The binder, an antibody Fv, covers a mixed surface on a DUF177 domain-containing protein from unclassified Flavobacteriales: helices, neighbouring strands and an acidic loop. All structures and outcomes here are model predictions, untested by experiment.

Target: MYSLKLNKENFNKKIKFEISDEFFETYTFDRFENAKLQISLFLERKGVSSNYLLKFKLEGILIDIACDICGDNLDFKINNETEFIVKESTKINNSDDEIIFIDPKQKVIELNQFFYELIYISIPQRITHETSKSECNIEMLRLIEKYKENKKIDTSSWDKLKELKID

Starting design: VH: QVQLVQSGAEVKKPGASVKVSCKASGYISRFYTLHWVRQAPGQRLEWMGWILLYYGGTRYSQKFQDRVTITRDTSTTTAYMELSSLRSEDTAVYYCALKNATYSYTTLDIWGQGTMVTVSS VL: DIVMTQSPDSLAVSLGERATINCKSSQSLLDKNVDLNYLAWYQQKPGQPPNLLIYWASYRYSGVPDRFSGSGSGTDFTLTISSLQAEDVAVYYCHQNYSPPETFGGGTKVEIK

Structure prediction before any mutation:
Amino acid sequence: MYSLKLNKENFNKKIKFEISDEFFETYTFDRFENAKLQISLFLERKGVSSNYLLKFKLEGILIDIACDICGDNLDFKINNETEFIVKESTKINNSDDEIIFIDPKQKVIELNQFFYELIYISIPQRITHETSKSECNIEMLRLIEKYKENKKIDTSSWDKLKELKID
Amino acid sequence: QVQLVQSGAEVKKPGASVKVSCKASGYISRFYTLHWVRQAPGQRLEWMGWILLYYGGTRYSQKFQDRVTITRDTSTTTAYMELSSLRSEDTAVYYCALKNATYSYTTLDIWGQGTMVTVSS
Amino acid sequence: DIVMTQSPDSLAVSLGERATINCKSSQSLLDKNVDLNYLAWYQQKPGQPPNLLIYWASYRYSGVPDRFSGSGSGTDFTLTISSLQAEDVAVYYCHQNYSPPETFGGGTKVEIK
């Protein structure tokens, strides 16, 4: 699975992790079955203390996810960022969700659950063709058009719908 | 500091279901996973699955996937493991255990006391 | 699935003598990115849950006596009890968390000779 050693070789540079199919076999999501995701890390020292800043950046695409309007599959682009303070400690400490505590002897961070959380929070509650900058099933759109009785669906109407926030 | 306390022993008939509880005392980071591991008499430990206590995401061993359901109640910091369609070979001690991802080692360091489930006809 | 094979199945050792338990995995447990093996050792006494002894193949968990040591890498691992004490009578299990499903060895029962 994924881990990071806090050594000279990993400071102040971008470290990329491709999120494998094996990761999704372990950390499952019910909103999609396939994805092409990359998480980049950037690790930096904070001052002279045993404190570090670890930045995460998620980029990628969820594949074959069902549109919440028409039910047909779409591909959805996701991006997100998060960061944590990393502190060295010889004591087991589970009292702060914003701090990653590491053993000073090994200086290793297990990344899997941080990757899971970042992906999890990056999936909007509602996903549609408009939010993915694609188009819904034409059959479904034609059915909606018929219910509206003589209302027309043109490109300007769809451009306005693309501006709607979906959260 | 964190302790896991499990529900009491159960005797069940084949075809029934059992639901074992595991209550965590103390603070639990959102990055803890709670695992269920069973041990039949005289046999090795067998991993069944885990739950993210905070987010509720689950992972099941393929052997148990059709019969096991792991849930949690965040208000009481309690996890539950339900095993359905019980057979005599499901007679075992069922353990819950915690894995903490916010400290540098990731293994099962906190265990519940175990719950004996006996399945007899 | 990663198969974990322990040997011997049982071991009788005189008080104060060394006990050696072997564990083999069907696949490497080495994470080359951090140079660590995802192998743990547990002690289990009758009627009790397992207790963590060793993590990352060779690191003693907090409170574990220094007579317990782990070694090995890749597929071959060893737990050593340098001077067996009466309270060390137990079954010992190796465990991998490199790849799901997490799997345990068959156990090694350690007894006083």

Numbering is sequential along each chain. Each mutant is built on and compared with the template, the best design so far.

## Mutant 1

Heavy-chain R30H + light-chain Y98E ranks far worse than the starting design. Heavy-chain R30 forms salt bridges with target D97 and E117, whereas light-chain Y98 only grazes target M1. The mutant cannot be placed reliably. Losing a positive charge beside these carboxylates is a plausible cause, though the mutations are not separated.

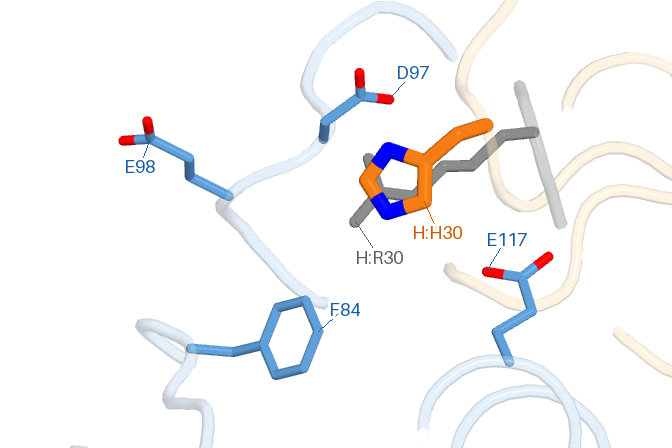
Heavy-chain R30H near target D97, E98 and E117, with the old side chain gray, the new one orange and target residues blue. Only one of the repeated predictions is pictured each time, with dashes for its possible hydrogen bonds; some don't hold up in repeat predictions, and the text doesn't count them.

## Mutant 2

Heavy-chain Y27R + R30N + Y105I also ranks far lower, with no dependable binding mode. In the template, heavy-chain Y27 lies against target N94 and S95 and hydrogen-bonds to D97, while heavy-chain Y105 touches target I92. Both rings go along with the arginine at 30, so the blame cannot be assigned.

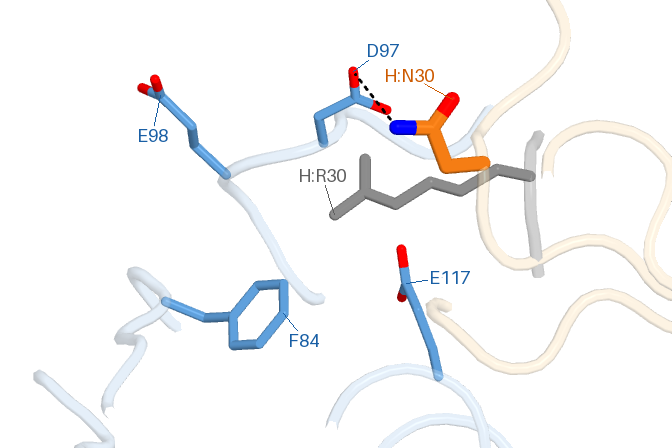
Heavy-chain R30N beside target F84, D97, E98 and E117.

## Mutant 3

Heavy-chain F31H + light-chain Y38R is expected to be a stronger binder and becomes the template. Heavy-chain F31 sits against target F84, Q113, F114 and E117. Histidine keeps the aromatic contacts and adds hydrogen bonds to target E117 and the D97 backbone, while its own backbone bonds to Q113. Light-chain R38 turns a hydrogen bond with target E110 into a salt bridge.

Both changes seem suited to acidic surroundings, and either could carry the gain, which comes despite heavy-chain R30 and Y55 losing their bonds to target E117.

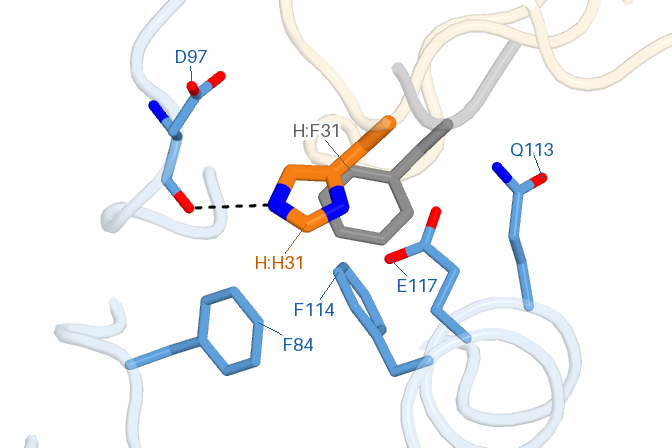
Heavy-chain F31H among target F84, D97, Q113, F114 and E117.

## Mutant 4

Heavy-chain Y55F ranks about the same, and the template keeps tyrosine. Either ring rests against target E117, Y120 and I121. A backbone hydrogen bond to target Y120 disappears without evident cost, and the hydroxyl looks dispensable.

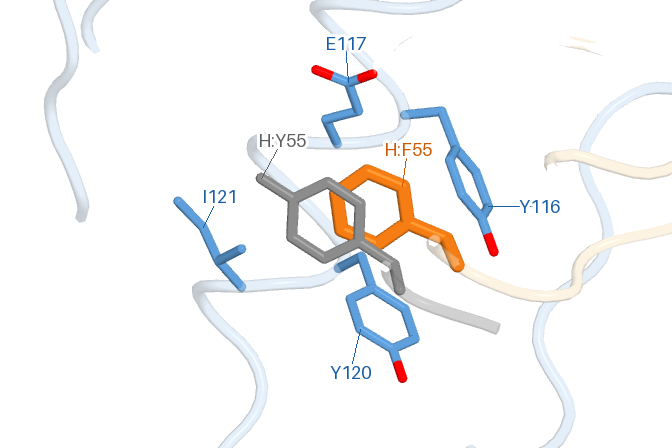
Heavy-chain Y55F with target Y116, E117, Y120 and I121.

## Mutant 5

Heavy-chain Y32R + Y55G comes out far behind in the prediction, and its placement is uncertain. Heavy-chain Y32 only brushes target S95 and Q113, but glycine at 55 removes the ring covering target Y120 and I121. Since phenylalanine is tolerated there, the ring may be what matters, although the new arginine could also be responsible.

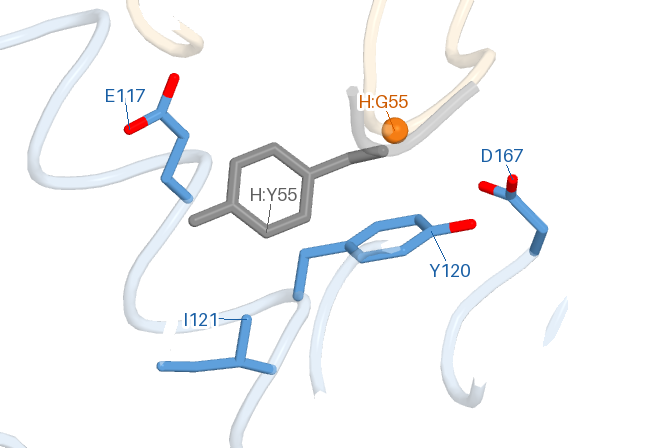
Heavy-chain Y55G near target E117, Y120 and I121.

## Mutant 6

Heavy-chain G57A + Y103L + light-chain N33K ranks higher, and all three mutations enter the template. The methyl of heavy-chain A57 meets target Y116, which glycine hardly reaches. Heavy-chain L103 gives up the tyrosine's contact with target I92 and its bonds to the N93 and N94 backbone, but fits against N94 and F101. Light-chain K33 preserves a bond to the target M1 backbone.

Heavy-chain Y105 gains hydrogen bonds to target N94 and the K91 backbone, and heavy-chain T33 to target Q113. Closer packing may explain the gain, but no single mutation can be credited.

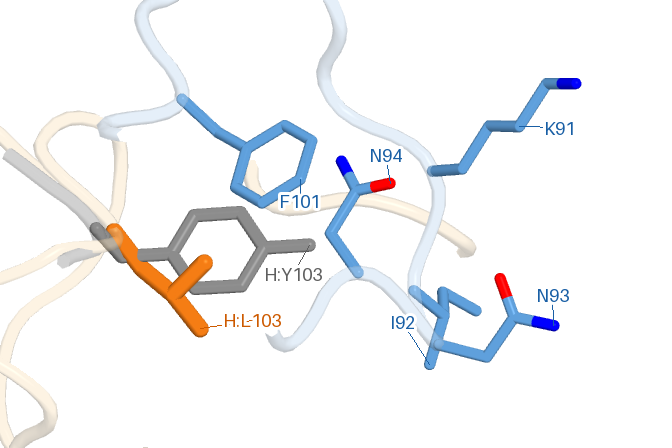
Heavy-chain Y103L beside target I92, N93, N94 and F101.

## Mutant 7

For heavy-chain Y27N + Y32Q, the expectation is a far weaker binder, and no credible complex emerges. Heavy-chain Y27 lies along target S95 and D96 and bonds to both the backbone and side chain of D97. Asparagine is probably too short to do the same. Heavy-chain Y32 merely skims target Q113, though it could help shape its own loop.

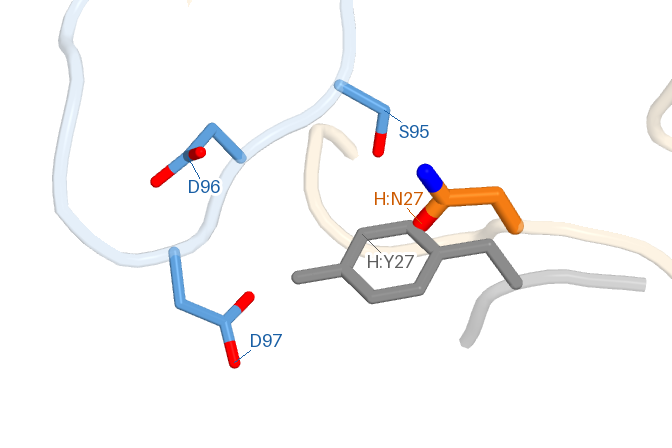
Heavy-chain Y27N, laid onto the earlier design's pose, with target S95, D96 and D97.

## Mutant 8

Light-chain Y55R + W56Y ranks far worse. Light-chain Y55, a framework residue, hydrogen-bonds to target D103, while light-chain W56 bonds to target Q106 and leans on E110. The mutant has no trustworthy pose, so an arginine near an acid is evidently not enough. These aromatic shapes may matter more than charge.

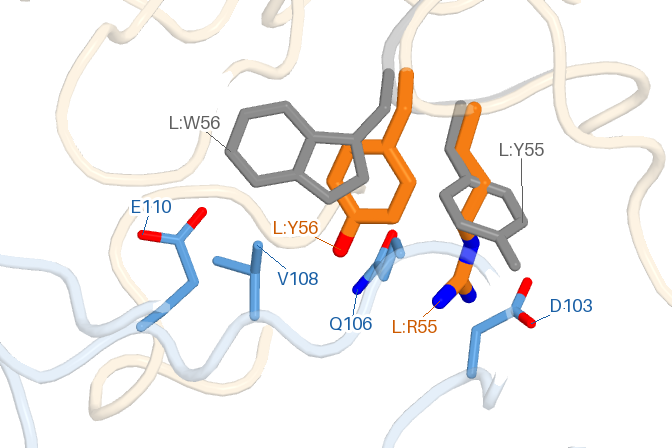
Light-chain Y55R + W56Y, laid onto the earlier design's pose, near target D103, Q106 and E110.

## Mutant 9

Heavy-chain T102K comes out behind in the prediction. Lysine keeps the backbone pairing with target F101 and reaches the acidic loop, forming a salt bridge with D97 and a bond to the D96 backbone. However, the threonine's contact with target F114 goes, heavy-chain L103 leaves target N94, and heavy-chain Y105 trades its bonds to target K91 and N94 for one to the T90 backbone. The new charge pair apparently does not repay the disturbed CDR-H3 fit.

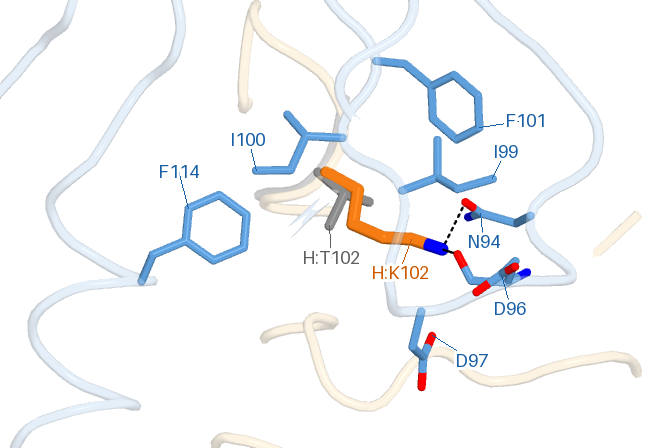
Heavy-chain T102K among target D96, D97, F101 and F114.

## Mutant 10

With heavy-chain R30P + Y105F, the design ranks far lower. Heavy-chain R30 now forms salt bridges with target D97 and E98, and heavy-chain Y105 covers target T90, F101 and I102 while bonding to K91 and N94. The mutant binder shifts, leaving the proline just within reach of target I144 and the phenylalanine against S134. Lost polar anchors, or proline's constraint on the backbone, could be the cause.

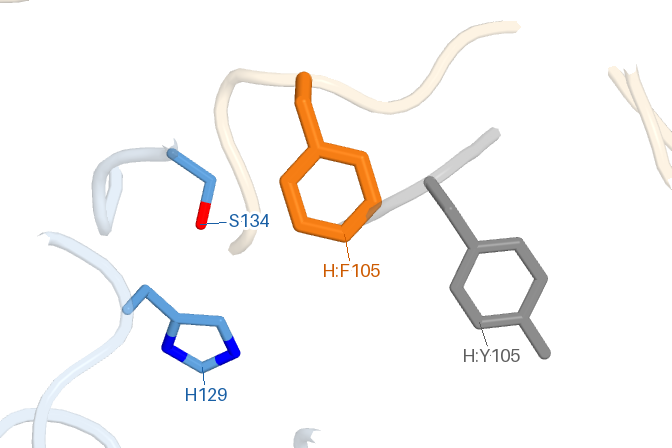
Heavy-chain Y105F near target H129 and S134, with the old binder laid onto the new pose.

## Mutant 11

Heavy-chain H31V is expected to be a far weaker binder, with no well-defined position on the target. Valine can neither hydrogen-bond through its side chain to target D97 and E117 nor offer a flat ring to F84 and F114. This mutation stands alone, so the loss traces to position 31.

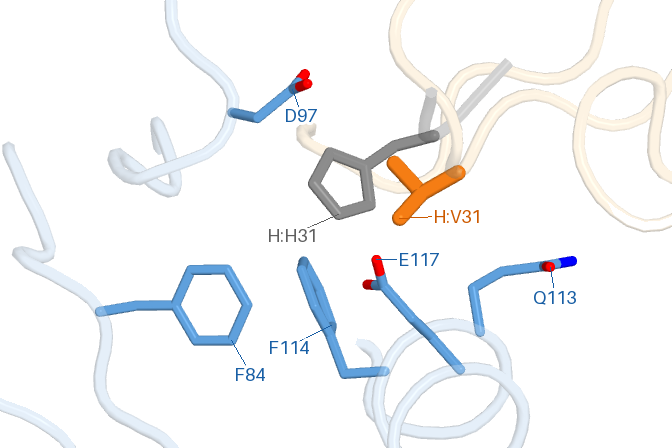
Heavy-chain H31V with target F84, D97, F114 and E117.

## Mutant 12

Heavy-chain S29N + H31K + light-chain W56Q falls far behind in the prediction and cannot be placed with confidence. The mutations replace the serine bonded to target D97, the histidine against F84 and F114, and the tryptophan at Q106 and E110. Lysine suits the nearby acids in charge but lacks a ring, which is one possible reason among several.

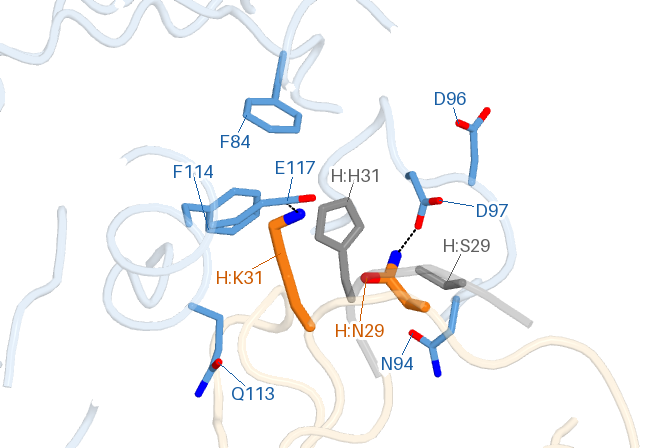
Heavy-chain S29N + H31K near target F84, D97, F114 and E117.

## Mutant 13

Heavy-chain T33W + L103S + Y105D ranks worse. Where threonine bonds to target Q113, tryptophan spreads over target Y27, Q113 and Y116 and bonds to E117, but heavy-chain W50 and L52 lose their respective contacts with target Y27 and Q113. In CDR-H3, serine scarcely reaches target F101, and aspartate keeps no stable contact. The lost packing there probably outweighs anything tryptophan adds.

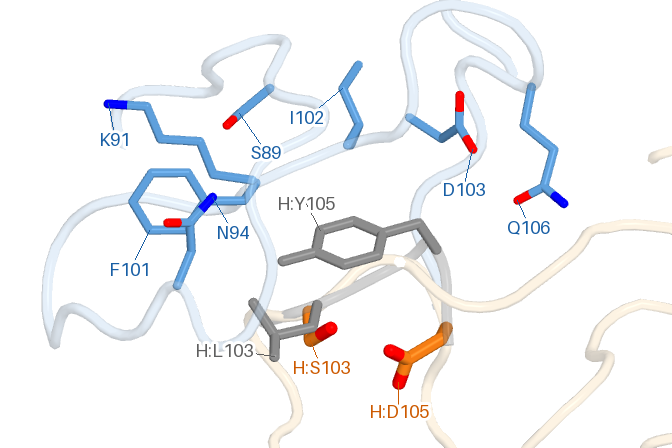
Heavy-chain L103S + Y105D beside target N94, F101, I102 and D103.

## Mutant 14

Heavy-chain H31P ranks far lower, and no reliable complex is found. Like valine, proline lacks the histidine's flat ring and its polar atoms for target D97 and E117. It also removes the backbone NH and may distort CDR-H1.

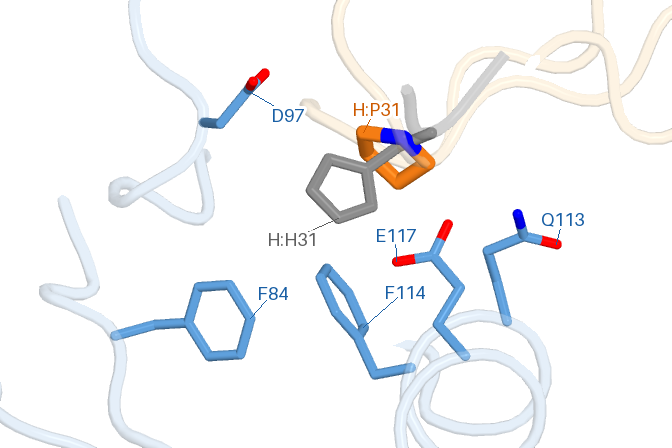
Heavy-chain H31P among target F84, D97, Q113, F114 and E117.

## Mutant 15

Heavy-chain T33N comes out ahead in the prediction and is carried forward. Asparagine loses the threonine's hydrogen bond to target Q113 and only grazes it, so local contacts do not explain the gain. Elsewhere, heavy-chain S104 leaves target I102 and bonds to the E110 backbone, and light-chain Y59 bonds to target Q106. The benefit may be indirect.

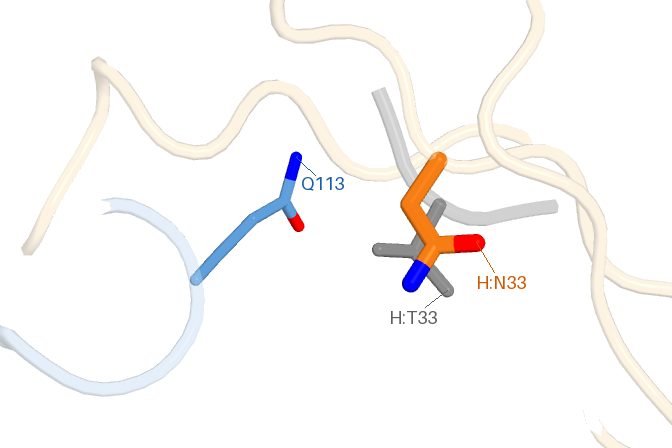
Heavy-chain T33N next to target Q113.

## Mutant 16

Heavy-chain A57F + L103T + Y105E ranks far worse. Phenylalanine reaches target Y27, T28 and Y116, where alanine touches Y116 and Y120. Threonine retains only faint contact with target N94 and F101. Glutamate just brushes target I92, abandoning the tyrosine's place against T90, F101, I102 and D103. Heavy-chain N33 gains a bond to target Q113, but heavy-chain S104 loses its bond to target E110. Again, reduced CDR-H3 packing is a likely contributor.

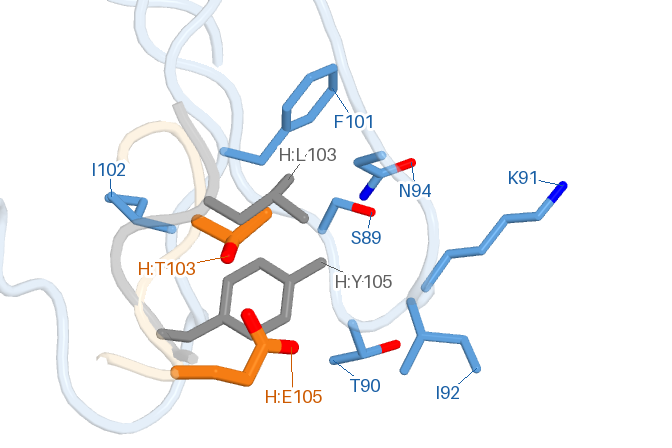
Heavy-chain L103T + Y105E near target T90, I92, N94, F101 and I102.

## What the target wants

The best design overall is mutant 15, which carries heavy-chain F31H + T33N + G57A + Y103L and light-chain N33K + Y38R. It ranks far better than the start, with a confidently predicted interface.

Final design: VH: QVQLVQSGAEVKKPGASVKVSCKASGYISRHYNLHWVRQAPGQRLEWMGWILLYYGATRYSQKFQDRVTITRDTSTTTAYMELSSLRSEDTAVYYCALKNATLSYTTLDIWGQGTMVTVSS VL: DIVMTQSPDSLAVSLGERATINCKSSQSLLDKKVDLNRLAWYQQKPGQPPNLLIYWASYRYSGVPDRFSGSGSGTDFTLTISSLQAEDVAVYYCHQNYSPPETFGGGTKVEIK

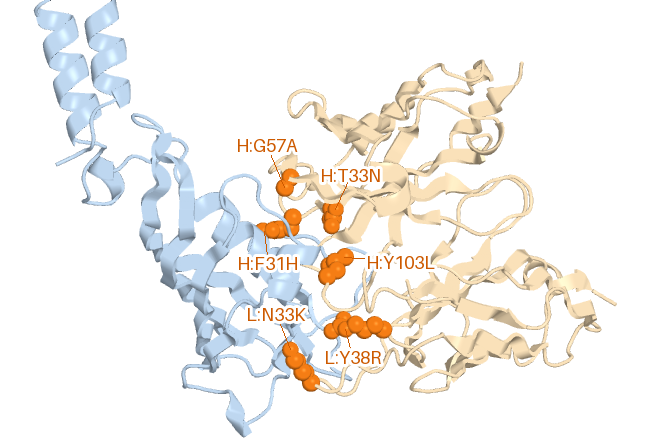
The final complex, with the target pale blue, the binder pale orange and side chains that differ from the start as orange spheres.

The predictions favor a CDR-H1 that surrounds target D97 with hydrogen-bond donors and positive charge: heavy-chain Y27, S29, R30 and H31. The clearest requirement is at heavy-chain 31, where a flat ring meets target F84 and F114, and valine or proline is very costly.

Along target Y116, Y120 and I121, they favor an aromatic residue at heavy-chain 55 and accommodate alanine at 57. Around target F101, the preferred heavy-chain arrangement is compact T102, hydrophobic L103 and Y105 with both ring and hydroxyl. Asparagine is preferred to threonine at heavy-chain 33. On the light chain, the favored design pairs R38 with target E110 and keeps Y55 and W56 at target D103 and Q106. Most of these preferences rest on combined mutations and are correspondingly tentative.

The predictions argue against stripping interface rings, and against small polar residues at heavy-chain 103 combined with acids at 105. They also disfavor adding a salt bridge at the expense of existing packing, as lysine does at heavy-chain 102.